Fitting an antibody to a mixed hydrophobic and acidic site on a protein adenylyltransferase

The site on this protein adenylyltransferase set hydrophobic side chains, including a tryptophan, among several carboxylates. An antibody Fv had to cover the greasy surface while leaving the acids either water or a polar partner. Every structure here was predicted, and every judgment of binding was drawn from those predictions rather than measured.

Target sequence: MKSADEIRKILRECLPEIQKKYGVTSIGIFGSYARGEAAPASDIDIIVEFDKPIGWELVDLADYLESRLHHNVDLVIRRSLHPLIRDTILAEVQYA

Starting Fv: VH: EVQLVQSGAEVKKPGESLKISCKGSGYTFTVRLIGWVRQMPGKGLEWMGYITPGSGNARYSEKFKVQVTISADKSISTAYLQWSSLKASDTAMYYCARLGDANGIFSYLDVWGQGTLVTVSS VL: DIVMTQTPLSLSVTPGQPASISCRSSQSLVFYKDLNLLHWYLQKPGQSPQLLIYEASNRASGVPDRFSGSGSGTDFTLKISRVEAEDVGVYYCMQSVRYPPTFGQGTKVEIK

Predicted starting complex, target first:
């Protein structure tokens, strides 16, 4: 099971490609992996931001990240966070 | 009120060009994607493609990739669907629709234009 | 492409009676934990389609509560608890989990 630091290192390595291909401006982890509370079955919660509206390319990005991390990811867009949980998630995010 | 208003019905001959429009109002045009849907006479709905109005980038379904061009002019909040050479098989109703946003990627079509009937006949 | 199959393709209903429409997909429509990216539209005669249900079970704004959506994974259902004359038209399901989004064939609902 990868640590938060190991995951962030992999995301940093991905960043040049996903910036160029998808327009990603930031990427980070939150949830159980960011808190050090992940179980083996936990998905890696990843938050991203883009410099433009995005369509189904987000699905392509999620698939790419899963292949690089060898683990299931839950990918969300920062600006689309539900208002009730937004501040809690943003307070725990660890950006790459 | 969010609205998509499409250009009027068209009667054309095979080989002619055509550009139909979809004007958005009641929201900031560049914050949402615009999709195009075809309905052939007496048939169901077919996804054609969409455009990101801010960048002008379009993505097509494979069936329509070389048959039509999707574009936008964000300065007048308008998306376009165009053919360089119409065929009789292009006779259909064409809808534009705005993509809804659930978690930033999931696109249900929350607002639809009234449709543009295109008739192509000899 | 994900194939969407609706049953029945045609439905004739006595006013005030319930109606049920099934939509089955060739692949799971689950994304992001429990989100089912399956949506329902109604096209009334002579009109453009309108959104009824998004994400399997959420009614769009202004949609009466006699409409409900349910299901998960590959099997989804739209129910009308008591059909009214204004409910006639063609109902379509649509998936948006994978590009391109794809529609079911449509289910025509008529009043008997």
């Amino acid at each position: 099971m990868k640590s938060a630091d190991e995951i962030r290192k992999i995301l940093r390595e991905c960043l040049p490609e996903i910036q160029k291909k998808y327009g990603v401006t930031s990427i980070g982890i939150f949830g159980s992996y960011a808190r050090g509370e992940a179980a083996p079955a936990s998905d890696i919660d990843i938050i991203v931001e883009f410099d433009k509206p995005i369509g189904w390319e987000l699905v392509d990005l999620a698939d790419y990240l899963e292949s690089r991390l060898h683990h299931n990811v839950d990918l969300v867009i920062r600006r689309s966070l539900h208002p009730l949980i937004r501040d809690t998630i943003l307070a725990e995010v660890q950006y790459a | 009120e969010v609205q998509l208003v499409q250009s009027g019905a068209e009667v054309k001959k095979p080989g002619e060009s055509l550009k139909i429009s979809c004007k958005g109002s009641g929201y900031t045009f560049t914050v949402r994607l615009i999709g195009w849907v075809r309905q052939m006479p007496g048939k169901g709905l077919e996804w054609m493609g969409y455009i990101t109005p801010g960048s002008g980038n379009a993505r097509y379904s494979e069936k329509f990739k070389v048959q039509v061009t999707i574009s936008a002019d964000k300065s007048i909040s308008t998306a376009y669907l165009q053919w360089s050479s119409l065929k009789a098989s292009d006779t259909a109703m064409y809808y534009c629709a705005r993509l809804g946003d659930a978690n930033g990627i999931f696109s249900y079509l929350d607002v639809w234009g009234q449709g543009t009937l295109v008739t192509v006949s000899s | 492409d994900i194939v969407m199959t609706q049953t029945p393709l045609s439905l004739s209903v006595t006013p005030g009676q319930p109606a049920s429409i099934s939509c089955r997909s060739s692949q799971s429509l689950v994304f992001y934990k429990d989100l089912n990216l399956l949506h329902w539209y109604l096209q009334k005669p002579g009109q453009s389609p309108q959104l009824l249900i998004y994400e399997a079970s959420n009614r769009a704004s202004g949609v009466p509560d006699r409409f409900s959506g349910s299901g998960s994974g590959t099997d989804f259902t739209l129910k009308i608890s008591r059909v009214e004359a204004e409910d006639v038209g063609v109902y379509y399901c649509m998936q948006s989990v994978r590009y391109p989004p794809t529609f079911g064939q449509g289910t025509k609902v008529e009043i008997k």

Numbering runs sequentially along each chain, and antibody residues are labelled heavy-chain or light-chain. At the start, target Trp56 lay against heavy-chain Trp47, Tyr50 and Leu99 and light-chain Tyr99 and Pro101, while target Asp60, Asp63 and Asp74 formed salt bridges. Each mutant was made from the working design, which changed only when a mutant bettered it.

The first mutant combined heavy-chain Thr30Tyr with light-chain Tyr99Ile. The threonine had only grazed target Pro53, whereas the tyrosine had rested against Trp56. By the model, this mutant was much less likely to bind. No reliable pose emerged; losing an aromatic neighbour of Trp56 was a plausible cause, though neither substitution was tested alone.

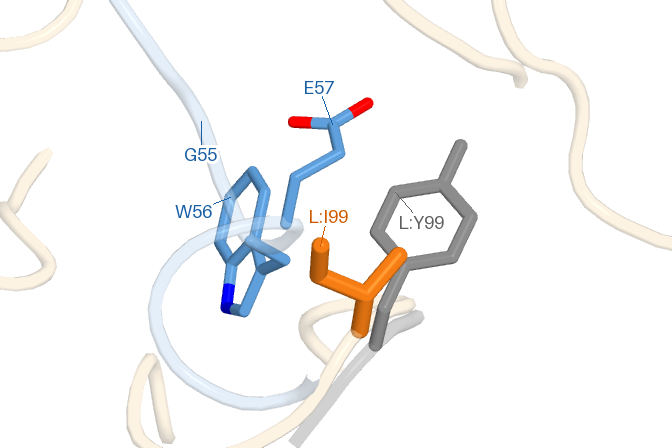
Light-chain Tyr99Ile laid onto the earlier pose near target Gly55, Trp56 and Glu57, with the old side chain gray, the new one orange and target residues blue. Each close-up shows one of several predicted models, with close polar atoms joined by dashes; the text counts only contacts that most of the models share.

Heavy-chain Leu33Phe/Tyr50Asp/Arg59Tyr came next. The leucine had skimmed target Pro53 through Gly55, the tyrosine had met Trp56 and hydrogen-bonded to Glu57, and the arginine had paired with Asp60. Binding became far less likely in the prediction. The complex could not be placed confidently, perhaps because an acid had been introduced beside Glu57 just as a salt bridge was removed.

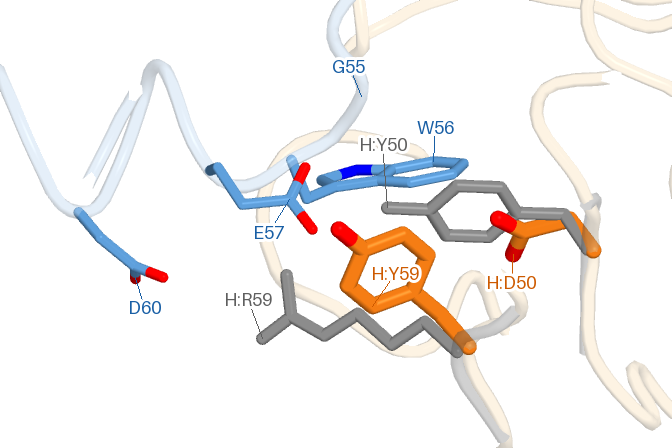
Heavy-chain Tyr50Asp/Arg59Tyr laid onto the earlier pose, with target Gly55, Trp56, Glu57 and Asp60.

Heavy-chain Thr52Asn/Ile105Leu was joined to light-chain Pro101Gly. The threonine had brushed target Pro53, the isoleucine had contacted Leu58 and Ile77, and the proline had bordered Trp56. The model judged the mutant less likely to bind. Its pose was uncertain, but glycine may have loosened CDR-L3 and removed a surface beside the tryptophan.

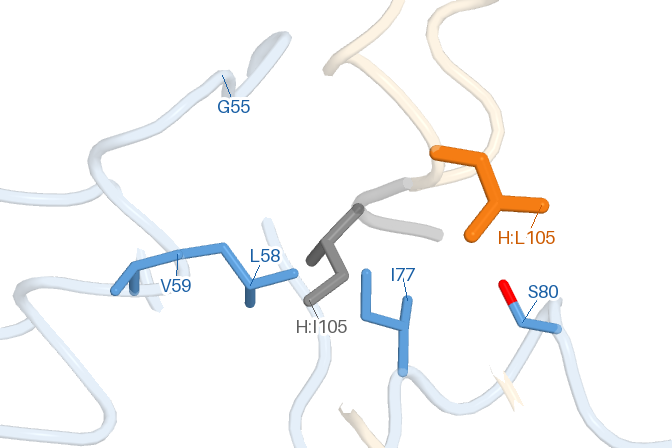
Heavy-chain Ile105Leu, with target Gly55, Leu58, Val59, Ile77 and Ser80.

Light-chain Tyr32Phe removed the hydroxyl from a CDR-L1 ring that had lain against target Asp74 and Val76. This mutant was predicted to be more likely to bind and became the working design. The phenylalanine contacted target Ala62, Asp74 and Leu75. Without a hydroxyl to satisfy, the ring probably settled more easily against the nonpolar surface there.

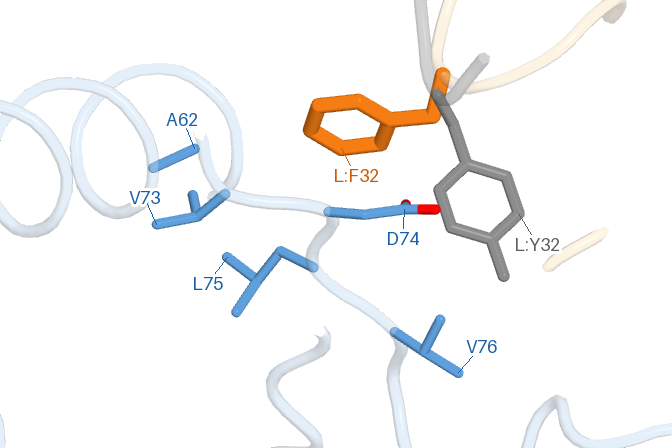
Light-chain Tyr32Phe, with target Ala62 and Val73 through Val76.

Light-chain Ser96Trp altered a CDR-L3 residue joined to target Trp56 by a backbone hydrogen bond. The modelled likelihood of binding fell sharply. No dependable pose remained, and an indole was probably too large for the space the serine had occupied.

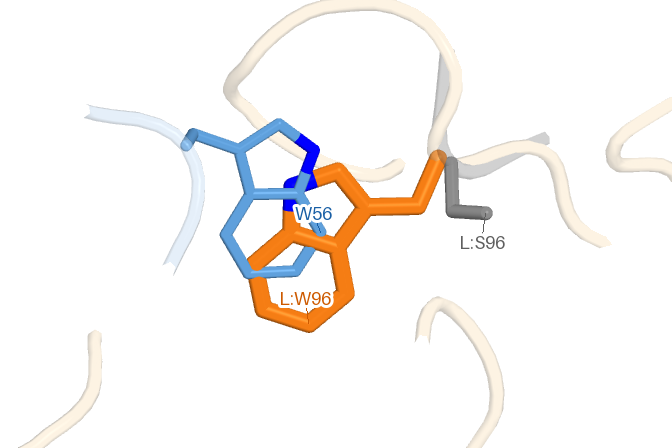
Light-chain Ser96Trp laid onto the earlier pose beside target Trp56.

In the same loop, light-chain Arg98Ile/Tyr99Leu replaced side chains that had leaned on target Val59 and Trp56, respectively. The pair was computed to be much less likely to bind, and its contacts could not be assigned. Both aliphatic replacements of this tyrosine had now fared badly, suggesting that its ring mattered, although each came with another substitution.

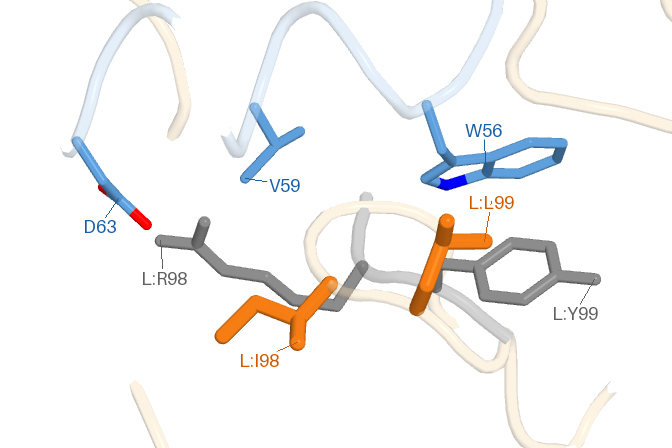
Light-chain Arg98Ile/Tyr99Leu, with target Trp56, Val59 and Asp63.

Light-chain Phe32Tyr/Arg98Lys returned the hydroxyl to the ring beside target Ala62, Asp74 and Leu75, and exchanged the arginine lying on Val59. By the model, binding was far less likely. The tyrosine hydrogen-bonded to the backbone of Leu75 and Val76 but left Ala62, and the lysine merely grazed Trp56. The added hydrogen bonds apparently did not repay the altered packing.

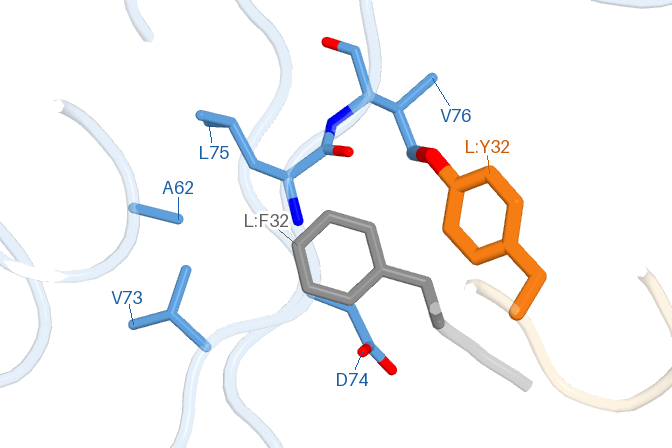
Light-chain Phe32Tyr, with target Ala62 and Val73 through Val76.

Heavy-chain Val31Ser/Ile105Leu changed a valine at the fringe of target Pro53 and the isoleucine against Leu58 and Ile77. The model found this mutant more likely to bind, and both substitutions were kept. The serine remained peripheral, the leucine only brushed Leu58, and light-chain Arg98 lost its contact with target Val59. These contacts did not explain the gain.

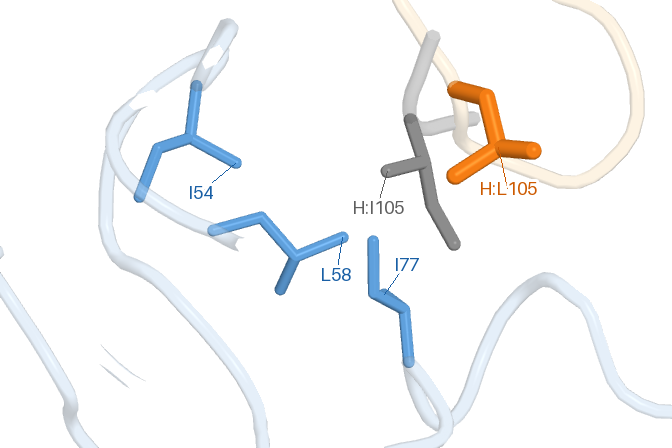
Heavy-chain Ile105Leu, with target Ile54, Leu58 and Ile77.

Heavy-chain Leu99Tyr/Phe106Trp was combined with light-chain Phe32Arg. The heavy-chain residues had touched target Trp56 and Ile54, respectively, and the light-chain ring Asp74 and Leu75. The result was much less likely to bind in the model, with no trustworthy pose. Crowding by the larger CDR-H3 rings or a charge on nonpolar surface could have been responsible.

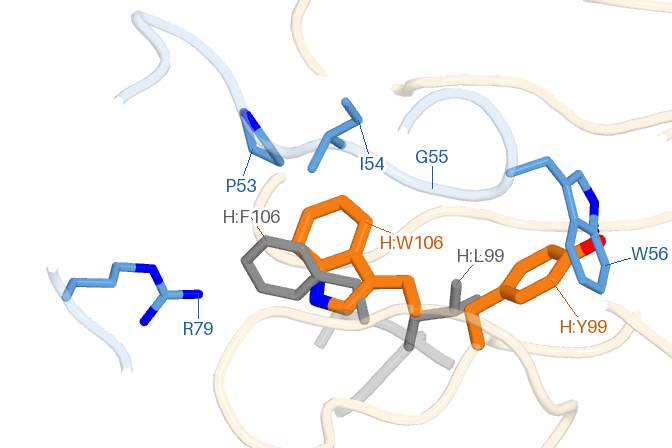
Heavy-chain Leu99Tyr/Phe106Trp, with target Pro53 through Trp56 and Arg79.

Heavy-chain Leu105Met/Phe106His replaced the leucine skimming target Leu58 and the phenylalanine against Ile54. Binding was predicted to be more likely, so this became the working design. Methionine lay across target Gly55, Trp56 and Leu58, while histidine met Pro53 and made a backbone-to-backbone hydrogen bond with Ile54. Heavy-chain Ser107 also reached target Trp56, and light-chain Phe31 and Arg98 reached target Val59. Together, the flexible methionine and the smaller ring seem to have let CDR-H3 sit more closely.

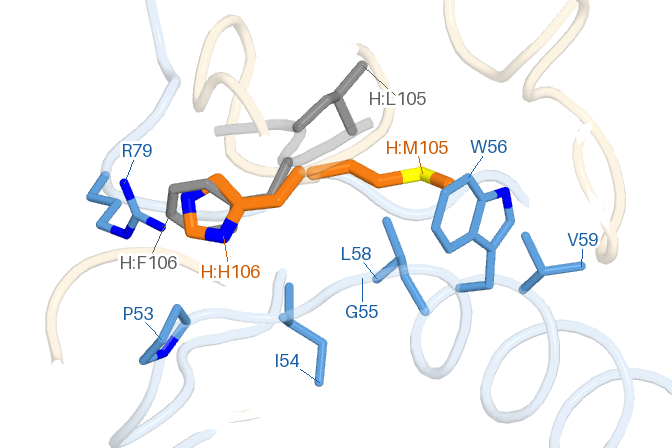
Heavy-chain Leu105Met/Phe106His, with target Pro53 through Trp56, Leu58, Val59 and Arg79.

Light-chain Phe31Leu/Ser96Ile changed the ring covering target Leu58 and Val59 and the serine beside Trp56. The model rated it far less likely to bind. Isoleucine preserved the serine's packing and backbone hydrogen bond, but leucine reached only Val59, with light-chain Phe32 taking up target Leu58. Packing was also lost at target Glu57 and Val76, so the altered shapes may have disturbed the wider fit.

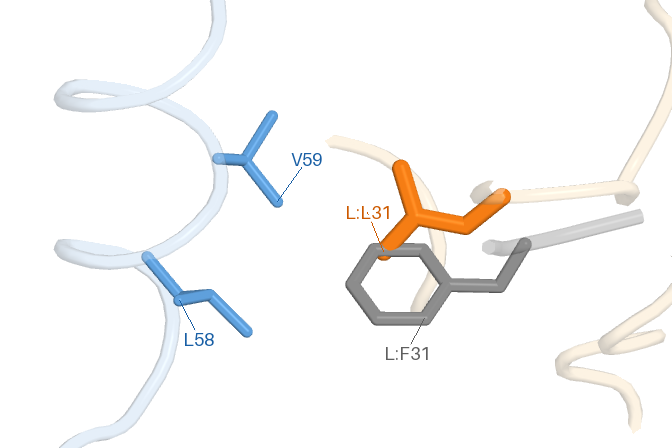
Light-chain Phe31Leu, with target Leu58 and Val59.

Heavy-chain His106Ser was paired with light-chain Phe32Tyr. The histidine had engaged target Pro53 and Ile54, and the phenylalanine Ala62, Asp74 and Leu75. The computed chance of binding dropped steeply. Serine made no lasting contact, heavy-chain Met105 left target Trp56, and the tyrosine again lay on Asp74 and Val76. Both substitutions plausibly contributed, one by releasing CDR-H3 and the other by repositioning the ring.

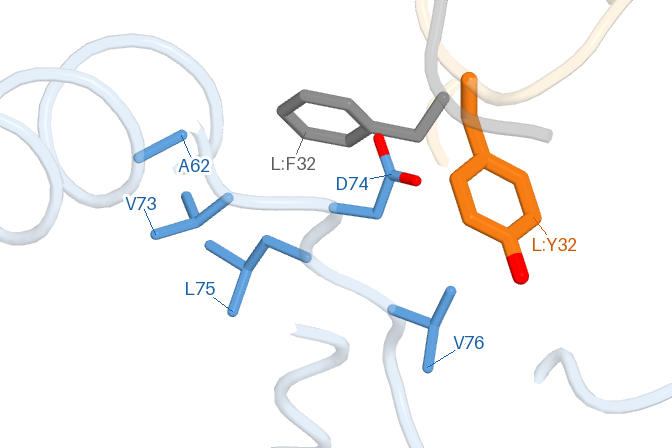
Light-chain Phe32Tyr beside target Ala62, Val73, Asp74, Leu75 and Val76.

Heavy-chain Arg59Lys/Met105Trp/Ser107Thr altered the partner of target Asp60, the methionine spanning Gly55, Trp56 and Leu58, and the serine against Trp56. This mutant was much less likely to bind, by the model. Lysine kept the salt bridge and threonine the Trp56 contact, but the new tryptophan lay on Val76 and Ser80, and heavy-chain His106 lost its hold on target Pro53 and Ile54. The bulky indole may have displaced the loop.

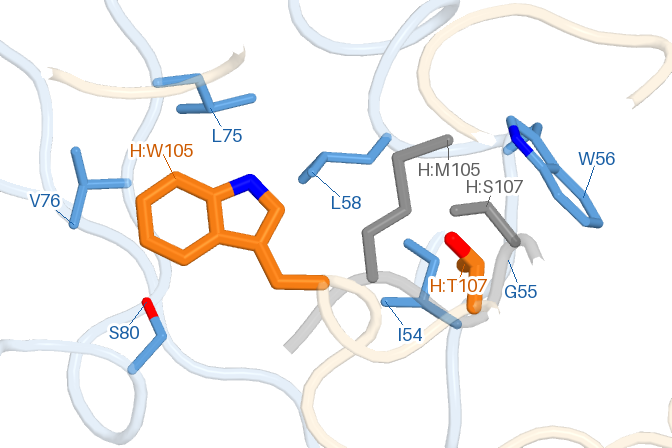
Heavy-chain Met105Trp/Ser107Thr, with target Ile54 through Trp56, Leu58, Leu75, Val76 and Ser80.

Heavy-chain Arg32Ser accompanied light-chain Lys33Tyr/Arg98Lys. The heavy-chain arginine had scarcely reached target Pro53. The lysine had bridged Asp45 and Asp74 and touched Val76, and the light-chain arginine had contacted Val59 and paired with Asp63. The prediction made binding more likely, and all three were carried forward. Tyrosine lay against Asp45 and Asp74, hydrogen-bonding to the former and to the latter's backbone, while the new serine and lysine made only glancing contacts. Heavy-chain His106 gained packing against target Ile54. Exposed salt bridges often contribute little, so a fitted polar ring may have outweighed them, though its effect was not isolated.

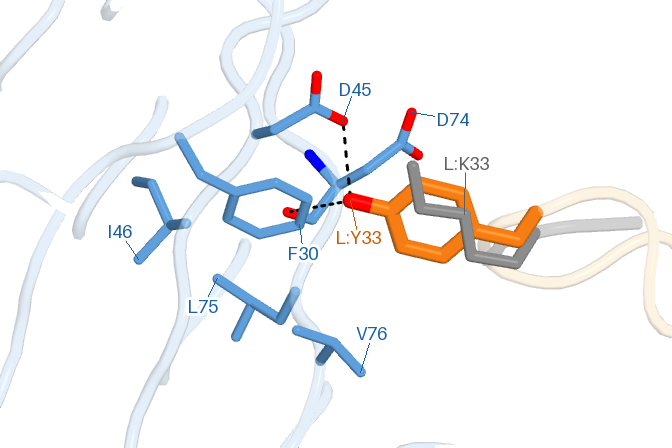
Light-chain Lys33Tyr, with target Phe30, Asp45, Ile46 and Asp74 through Val76.

Heavy-chain Leu33Gln was tried with light-chain Phe31Lys/Ser96Arg. The leucine had rested on target Pro53, the phenylalanine on Leu58 and Val59, and the serine on Trp56. Binding was modelled as far less likely. The pose shifted, with glutamine hydrogen-bonding to Glu57 and the Trp56 backbone, lysine pairing with Glu66, and arginine lying on Trp56 and Val59. Heavy-chain Tyr50 lost target Glu57, and heavy-chain Gly104 lost its hydrogen bond to target Ser80. The new polar contacts apparently came at the expense of a better arrangement.

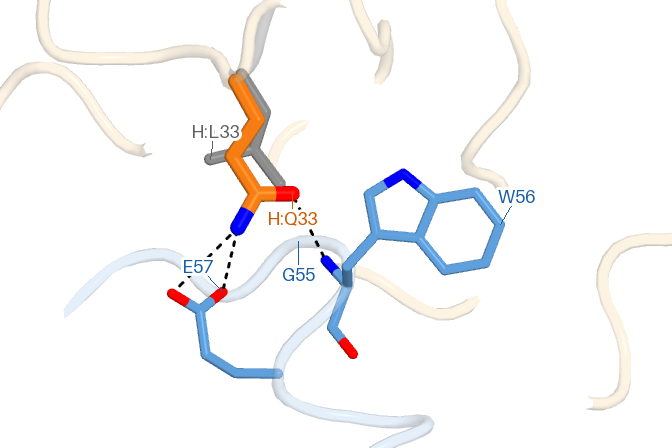
Heavy-chain Leu33Gln, with the old binder laid onto the new pose near target Gly55, Trp56 and Glu57.

The best design overall carried heavy-chain Val31Ser/Arg32Ser/Ile105Met/Phe106His and light-chain Tyr32Phe/Lys33Tyr/Arg98Lys. By the model, it was far more likely to bind than the start, and its interface was confidently predicted.

Final Fv: VH: EVQLVQSGAEVKKPGESLKISCKGSGYTFTSSLIGWVRQMPGKGLEWMGYITPGSGNARYSEKFKVQVTISADKSISTAYLQWSSLKASDTAMYYCARLGDANGMHSYLDVWGQGTLVTVSS VL: DIVMTQTPLSLSVTPGQPASISCRSSQSLVFFYDLNLLHWYLQKPGQSPQLLIYEASNRASGVPDRFSGSGSGTDFTLKISRVEAEDVGVYYCMQSVKYPPTFGQGTKVEIK

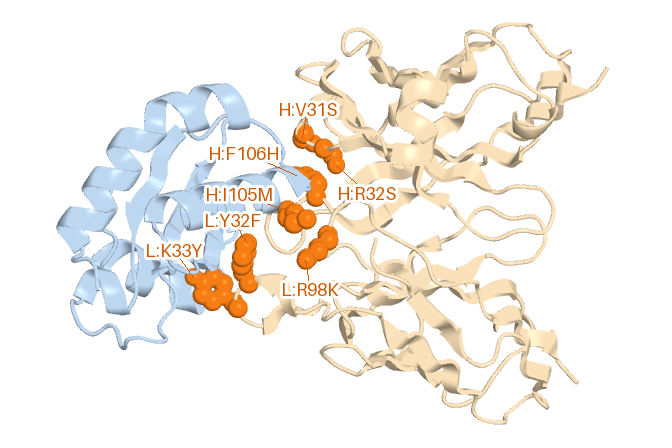
The whole final complex, with the target pale blue, the binder pale orange and side chains differing from the start as orange spheres.

The predictions favored a binder built around target Trp56, surrounded by heavy-chain Trp47, Tyr50, Leu99 and Ser107 and light-chain Tyr99, Pro101 and a small Ser96. In CDR-H3 they favored flexible heavy-chain Met105 across the hydrophobic patch, together with heavy-chain His106 along target Pro53 and Ile54. CDR-L1 did best with aromatic rings: light-chain Phe31 over target Leu58 and Val59, and light-chain Phe32 against target Ala62 and Leu75, the only gain traced to a single substitution. The favored partners for the acids were heavy-chain Tyr50 for target Glu57, heavy-chain Arg59 for target Asp60, and light-chain Tyr33 for target Asp45 and Asp74. The predictions disfavored bulk at light-chain 96 and a hydroxyl on the ring at light-chain 32. On the weaker evidence of combined substitutions, they also disfavored tryptophan at heavy-chain 105, losing the rings beside target Trp56, and trading hydrophobic packing for extra charge.